The binder, a nanobody, covered a mixed surface on a bacterial DUF4178 domain-containing protein: strands bearing aromatic side chains, loops rich in acidic residues, and a short stretch of helix. Every structure and outcome described here was computed, and nothing was measured.

Target sequence: MKYFKRHWNESRGDEYDSWGTSYWWFETTDQGEVIRQMEFYDTGTVLKYHEHFREDEYGGLSEVSLDIEEFESFAISRSDFESQWNTSQHMT

Starting nanobody: QVQLVESGGGLVQPGGSLRLSCVASGFTFSSSFLAYMGWFRQAPGKEREGLSLIVLSGRGTTSYSDSVKGRFTISRDNAKNTVYLQMNSLKPEDTAVYYCVADLRGRRRDFDYWGQGTQVTVSS

Here is the predicted structure of the unmutated complex.
Amino acid sequence: MKYFKRHWNESRGDEYDSWGTSYWWFETTDQGEVIRQMEFYDTGTVLKYHEHFREDEYGGLSEVSLDIEEFESFAISRSDFESQWNTSQHMT
Amino acid sequence: QVQLVESGGGLVQPGGSLRLSCVASGFTFSSSFLAYMGWFRQAPGKEREGLSLIVLSGRGTTSYSDSVKGRFTISRDNAKNTVYLQMNSLKPEDTAVYYCVADLRGRRRDFDYWGQGTQVTVSS
């Protein structure tokens, strides 16, 4: 498993554009298939997706693999990912 | 606002080639890491069909439908905010309106942005 954190420095471009930019956290297979995903927006909105909650009205789990070579410079530890996953809450 | 503008359609003989272009505005390819662009087509009386997708960041991972794999090639030029579809070995059944599409959130099925379409006609 591989773990990444990357800033998306533009807004969404949809009806939720006012959420601003976001930080994206990924758990992937070694081939880049996305297993868990978190999104943290400037306004404080958090989105979380996984195998048993793949999508909602705001988005969903990436259906295309990440380019591992591109993402290597954004690598984080499993412990950092798990800490953030366990303390964050999907918006309600 | 996100806009997609296609060009390069037209009339071509069977076995011929065309290259479609789609210029995007309202977002930056190099700043996007989950954004996908691609091509759909719709022939008269048929459902629209997804043809090819490309990731706009990194090395540009691509995918193709079985109907075009080996004949069509999707590519991008990040400096021009442009995606291309190179169509080779064209057949009469490739006659359709071709649409450029984009998704900014990594959801291939959920394309929020569509171009106006460009007609491709393959006929002798």

Residues are numbered sequentially along each chain, without an antibody scheme, and CDR1 to CDR3 are the nanobody's binding loops. Each variant carried substitutions in the parent, the best binder design up to that point.

## Variant 1

Ser30 to Asp with Arg107 to Ala enhanced predicted binding, and this variant became the parent. In CDR1, Asp30 grazed target Arg6, where serine had made no steady contact. In CDR3, Ala107 stayed against target Gly60 but gave up the salt bridge to Glu55, while binder Arg109 lost its bridge to target Glu63. These contacts did not readily explain the gain.

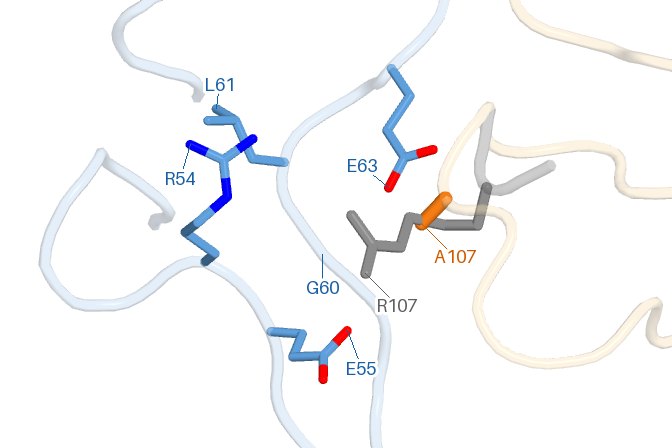
Arg107 to Ala, with the old side chain gray, the new one orange, and target Arg54, Glu55, Gly60, Leu61 and Glu63 blue. These views use one predicted model apiece and draw its polar contacts as dashes; the text follows the consensus of the predictions, so the two can differ.

## Variant 2

For Phe33 to Pro with Arg105 to Pro, the model expected binding to fall sharply. In the parent, Phe33 of CDR1 lay among target Arg6, Trp8, Trp24, Phe26 and Phe71, while Arg105 of CDR3 rested on target Trp8, Arg12 and Trp24 and paired with Asp14. The variant could not be placed reliably. Proline may have both removed packing and distorted the loops.

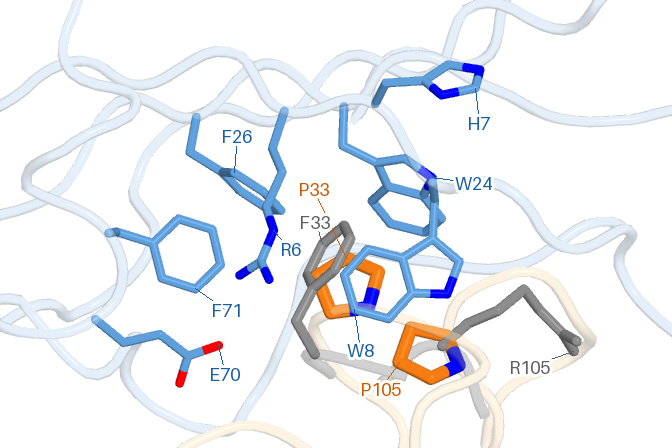
Phe33 to Pro and Arg105 to Pro, with target Trp8, Trp24, Phe26 and Phe71.

## Variant 3

After Phe33 to Val and Tyr113 to Glu, the binder was predicted to hold the target far more loosely than the parent did. No dependable complex emerged. Valine probably underfilled the aromatic patch, and glutamate may have been repelled near target Gly13 and Asp14, whose backbone Tyr113 of CDR3 had hydrogen bonded.

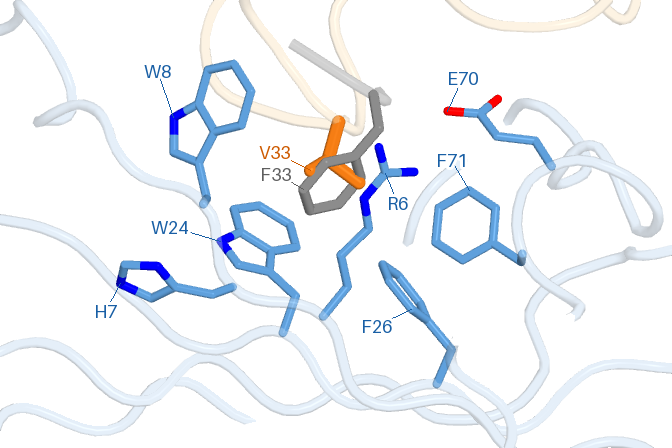
Phe33 to Val, with target Arg6, Trp8, Trp24, Phe26 and Phe71.

## Variant 4

With Arg108 to Leu and Tyr113 to His, binding was expected to improve, and both were carried forward. Arg108 of CDR3 had only skimmed target Glu63, whereas leucine lay against Glu63 and Val64 and hydrogen bonded to Glu63 through its backbone. His113 lost the tyrosine's hydrogen bonds. Leucine's nonpolar packing seemed the likelier benefit, though it was not isolated.

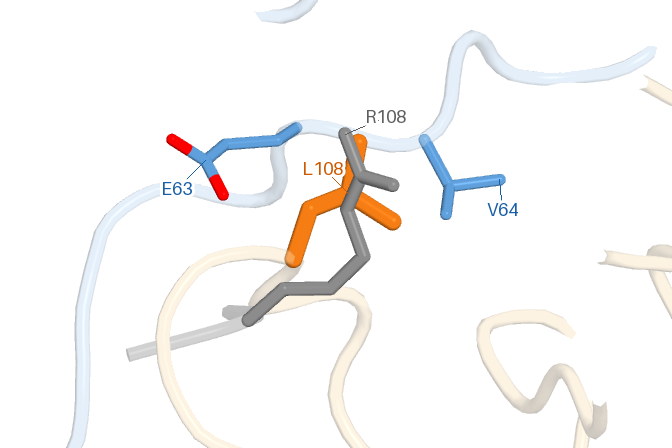
Arg108 to Leu, with target Glu63 and Val64.

## Variant 5

Thr28 to Ser with Arg105 to Pro gave a large loss in computed affinity. In CDR1, Ser28 kept only the backbone hydrogen bond to target Glu10. Pro105 still met target Trp8 and Trp24 but lost Arg12 and the Asp14 salt bridge. Binder Gly106 also lost its backbone bond to target Glu63, suggesting that proline disturbed the surrounding loop.

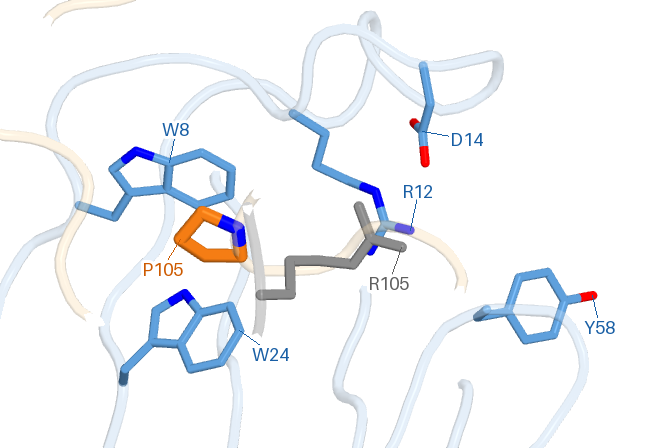
Arg105 to Pro, with target Trp8, Arg12, Asp14 and Trp24.

## Variant 6

The variant with Ser57 to Gly and Leu108 to Arg was modelled as a far worse binder than the parent. Ser57 of CDR2 had hydrogen bonded to target Glu70, and Leu108 had covered target Glu63 and Val64. Either loss could have mattered, but the new arrangement was too uncertain to interpret.

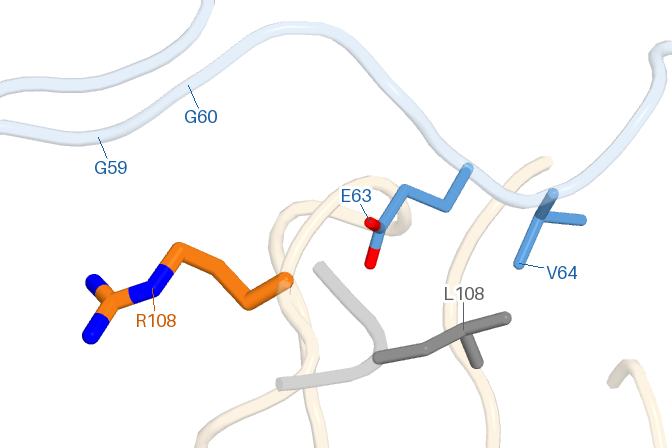
Leu108 to Arg, with the variant laid onto the parent's pose beside target Gly60, Glu63 and Val64.

## Variant 7

Gly58 to Tyr, examined alone, diminished predicted binding. This CDR2 position kept its backbone hydrogen bond to target Glu70, but the ring added no contact, and binder Ser57 lost its bond to the same glutamate. A bulky side chain may have unsettled the loop while offering nothing in return.

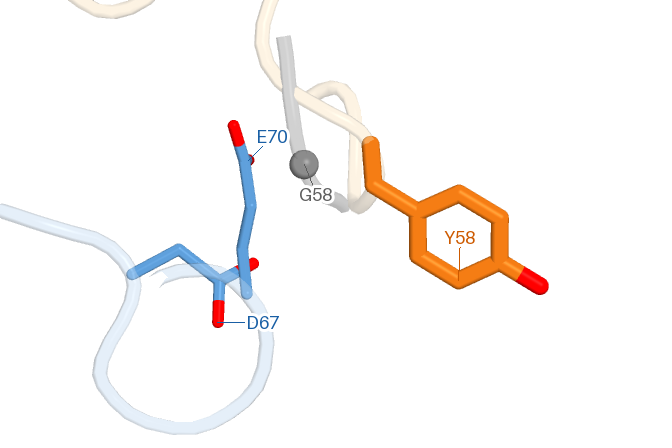
Gly58 to Tyr, with target Asp67 and Glu70.

## Variant 8

For Gly58 to Arg with Leu104 to Tyr, the model expected binding to drop steeply. Arg58 added packing against target Glu70, while binder Ser57 again lost its bond there. In CDR3, Tyr104 kept leucine's contact with target Trp8 and reached Arg12, bonding to its backbone. The contacts alone did not account for so large a loss.

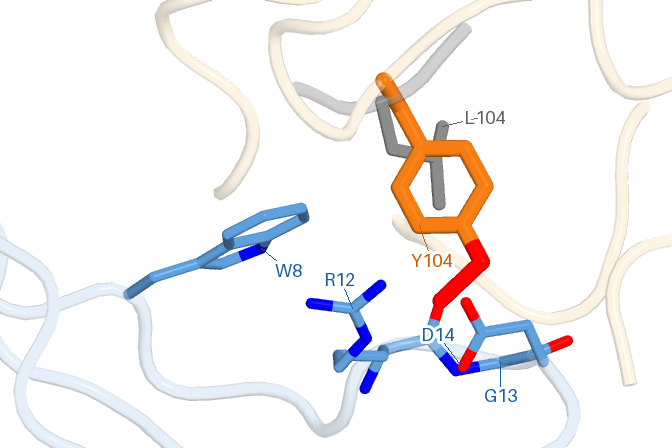
Leu104 to Tyr, with target Trp8, Arg12, Gly13 and Asp14.

## Variant 9

After Ala107 to Arg, the binder was predicted to hold the target more tightly, and it became the parent. Alanine had merely brushed target Glu63. The restored arginine paired with target Glu55, lay on Gly60 and bonded to the Leu61 backbone, so a long, positive side chain apparently suited this acidic loop. In hindsight, Asp30 may have supplied the gain in variant 1.

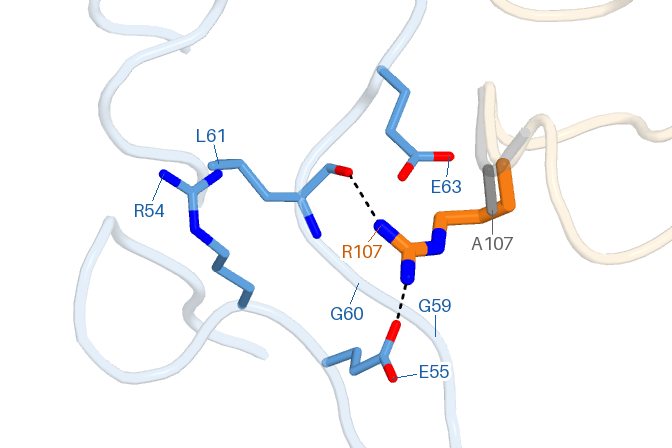
Ala107 to Arg, with target Glu55, Gly60, Leu61 and Glu63.

## Variant 10

With Tyr36 to Leu and Gly58 to Ser, binding was expected to improve, and both were kept. Gly58 had made only glancing contact in this parent, while serine engaged target Glu70 through backbone and side-chain hydrogen bonds. Leu36 of CDR1 drew back from target Val64, which gained a backbone bond to binder Gly106. These gains plausibly outweighed the loss of binder Ser57's hydrogen bond and Arg109's salt bridges, though neither substitution was tested alone.

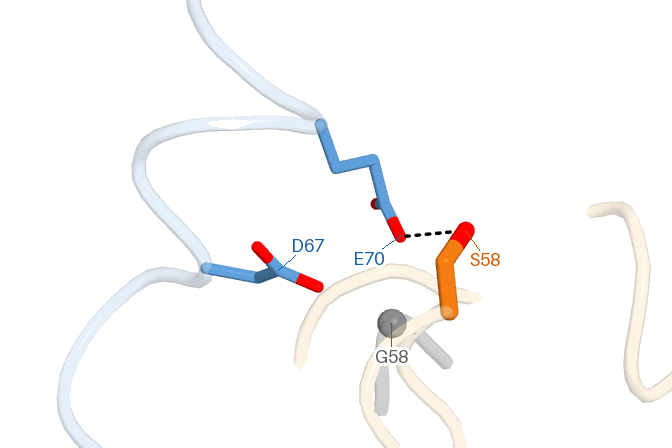
Gly58 to Ser, with target Asp67 and Glu70.

## Variant 11

Phe33 to Tyr with Gly106 to Phe brought a large loss in predicted affinity. Tyr33 kept target Arg6 and Phe71 but left Trp8, Trp24 and Phe26. Phe106 added packing on target Ser62, Val64 and Leu66, yet lost the backbone bond to Val64. Either the new hydroxyl or the added CDR3 bulk could have displaced the ring at 33.

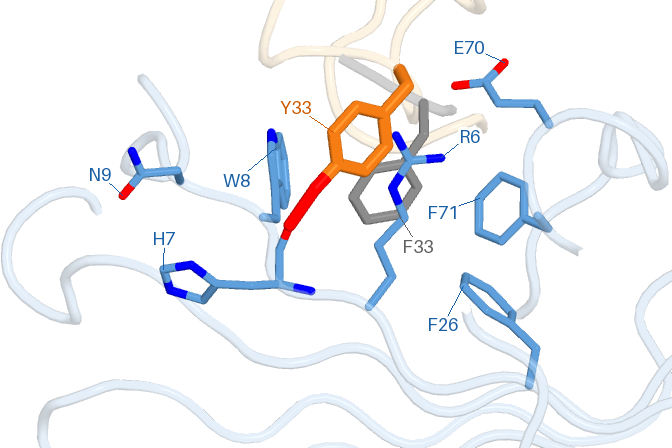
Phe33 to Tyr, with target Arg6, Trp8, Phe26 and Phe71.

## Variant 12

The variant with Thr28 to Asn and Phe33 to Asn was computed to be a far worse binder than the parent. It found no trustworthy position on the target. Polar asparagine was probably a poor replacement for a ring among aromatics, and Thr28's hydrogen bonds to target Glu10 may also have been missed.

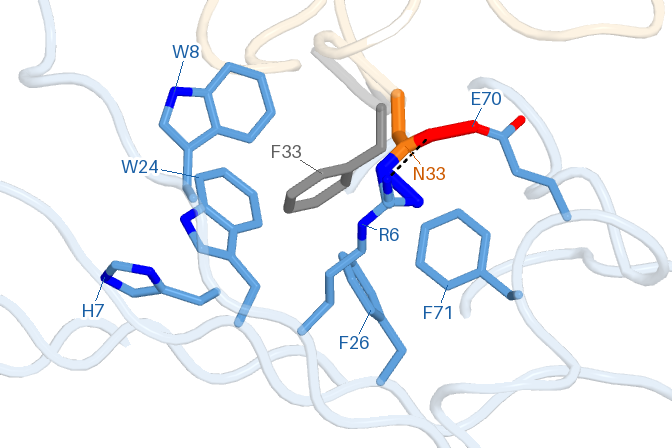
Phe33 to Asn, with target Trp8, Trp24, Phe26 and Phe71.

## Variant 13

Phe33 to Leu with Leu108 to His greatly diminished predicted binding. The geometry of the complex was left uncertain. Both substitutions altered nonpolar packing sites, one on the target's aromatic patch and one at its Val64, and their shares of the loss could not be separated.

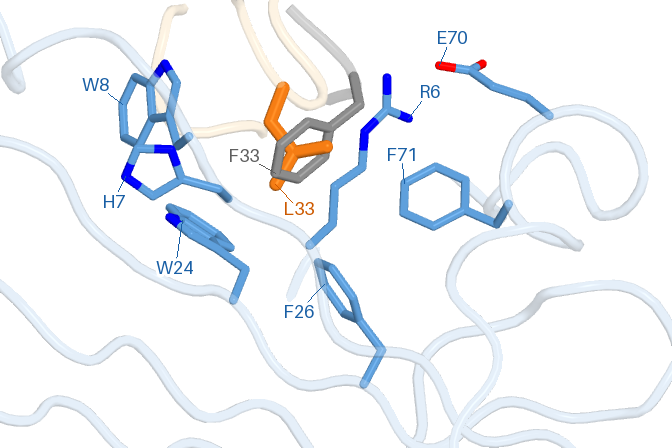
Phe33 to Leu, with target Trp8, Trp24, Phe26 and Phe71.

## Variant 14

For Phe33 to Thr with Leu34 to Ile, the model expected much weaker binding. Thr33 retained only target Arg6 and Phe71. Ile34 kept target Trp24 but lost leucine's contacts with Phe26 and Ser62. Side chains that branch close to the backbone seemed unable to spread across the aromatic patch.

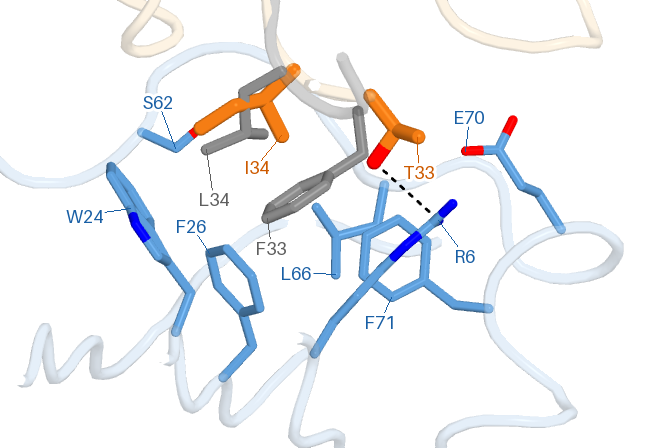
Phe33 to Thr and Leu34 to Ile, with target Arg6, Trp24, Phe26, Ser62 and Phe71.

## Variant 15

After Phe27 to Lys and Ser31 to Glu, both in CDR1, the binder's predicted hold was far looser than the parent's. Lys27 formed a salt bridge with target Glu10, which phenylalanine had scarcely reached, and Glu31 lay against Glu10 as serine had. Repulsion between the glutamates or lost internal support from Phe27 were possible causes, but the contacts did not settle it.

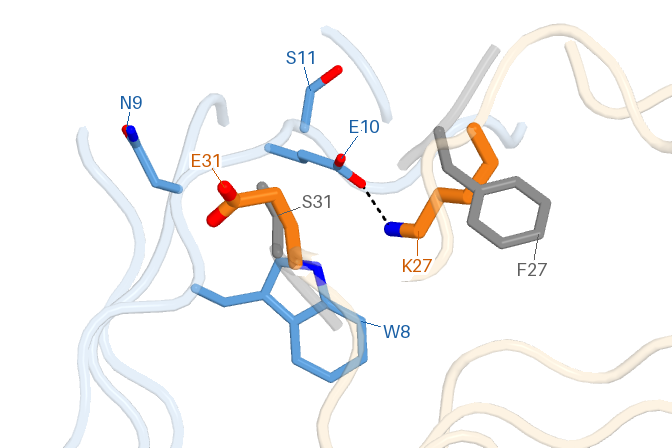
Phe27 to Lys and Ser31 to Glu, with target Trp8, Asn9, Glu10 and Ser11.

## Variant 16

With Phe33 to Leu and Arg105 to Tyr, binding was expected to be compromised. Leu33 kept target Arg6, Trp8 and Trp24 but lost Phe26 and Phe71. Tyr105 preserved arginine's packing and replaced the salt bridge with hydrogen bonds to target Arg12 and Asp14. This partial mimicry may explain why the loss was milder than in other variants at either position.

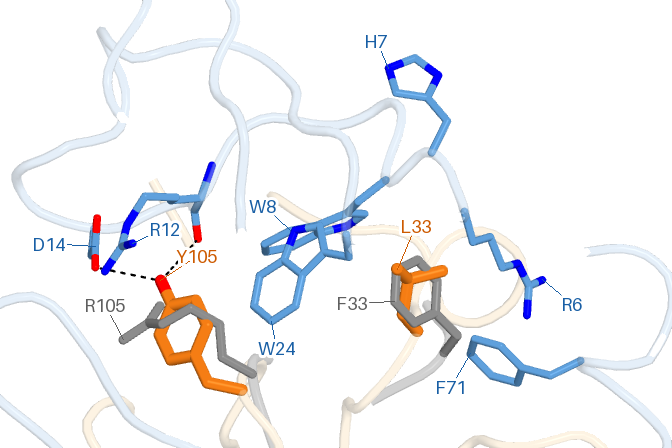
Phe33 to Leu and Arg105 to Tyr, with target Arg6, Trp8, Arg12, Asp14 and Trp24.

## Variant 17

Arg105 to Gly alone caused a large loss in computed affinity. Glycine hardly reached target Trp24 and Ser62, giving up the packing on Trp8 and Arg12 and the salt bridge to Asp14. Arginine's length and charge apparently outweighed its closeness to the target's positive Arg12, and glycine may also have loosened the loop.

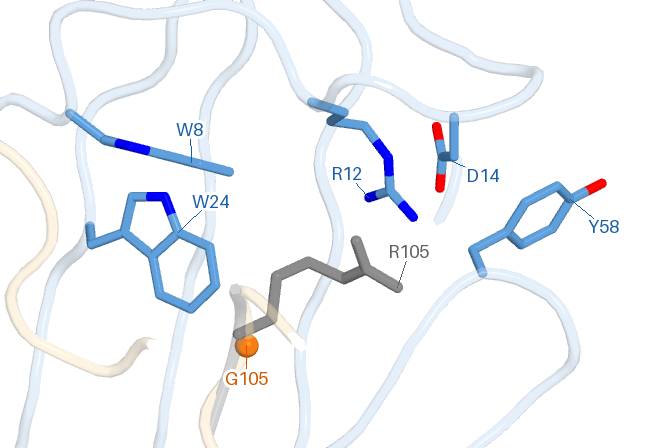
Arg105 to Gly, with target Trp8, Arg12, Asp14 and Trp24.

## Variant 18

The variant with Ser58 to Gly and Leu108 to Arg was modelled as a far worse binder than the parent. Gly58 lost the hydrogen bonds to target Glu70, and Arg108 lay on target Gly60 and Ser62 instead of Glu63 and Val64. The binder shifted, its Thr28 and Ser31 leaving target Glu10, which suggested that one or both replaced residues had helped set its orientation.

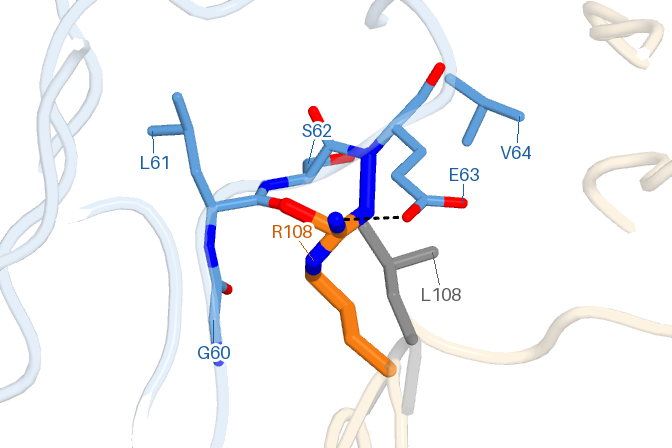
Leu108 to Arg, with the parent laid onto the new pose beside target Gly60, Ser62, Glu63 and Val64.

## The best design

Variant 10 ranked best overall, with a confidently modelled interface and far better predicted binding than the start. It carried Ser30 to Asp, Tyr36 to Leu, Gly58 to Ser, Arg108 to Leu and Tyr113 to His, while position 107 had returned to arginine.

Final sequence: QVQLVESGGGLVQPGGSLRLSCVASGFTFDSSFLALMGWFRQAPGKEREGLSLIVLSSRGTTSYSDSVKGRFTISRDNAKNTVYLQMNSLKPEDTAVYYCVADLRGRLRDFDHWGQGTQVTVSS

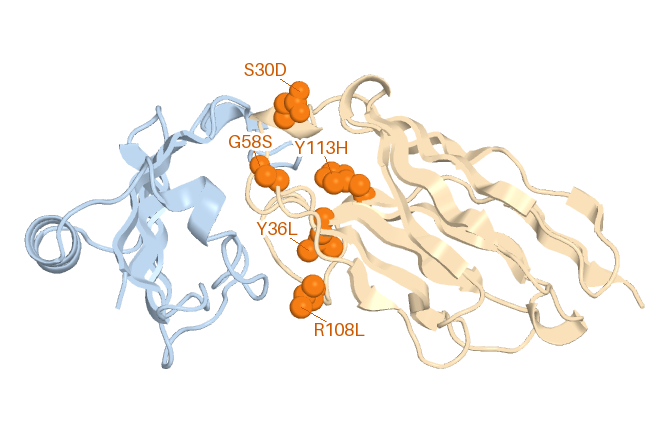
The final complex, with the target pale blue, the binder pale orange, and side chains that differ from the start as orange spheres.

## What the target wants

The predictions favored covering the target's aromatic strands with binder Phe33 and Leu34, alongside Arg105 lying across the tryptophans and pairing with target Asp14. Every replacement of Phe33 fared worse, although each came with a second substitution. Single substitutions supported arginine at both 105 and 107, the latter facing target Glu55. Along target Glu63 and Val64, the favored arrangement was backbone bonding from binder Gly106 and nonpolar packing from Leu108. Small hydroxyl side chains at binder positions 28 and 58 appeared to suit target Glu10 and Glu70, respectively.

The predictions disfavored designs with smaller or more polar residues at binder position 33, glycine or proline at 105, bulk at 58 or 106, and arginine or histidine at 108, though most of that evidence came from paired substitutions. Acidic as this surface is, they favored positive charge only at particular positions.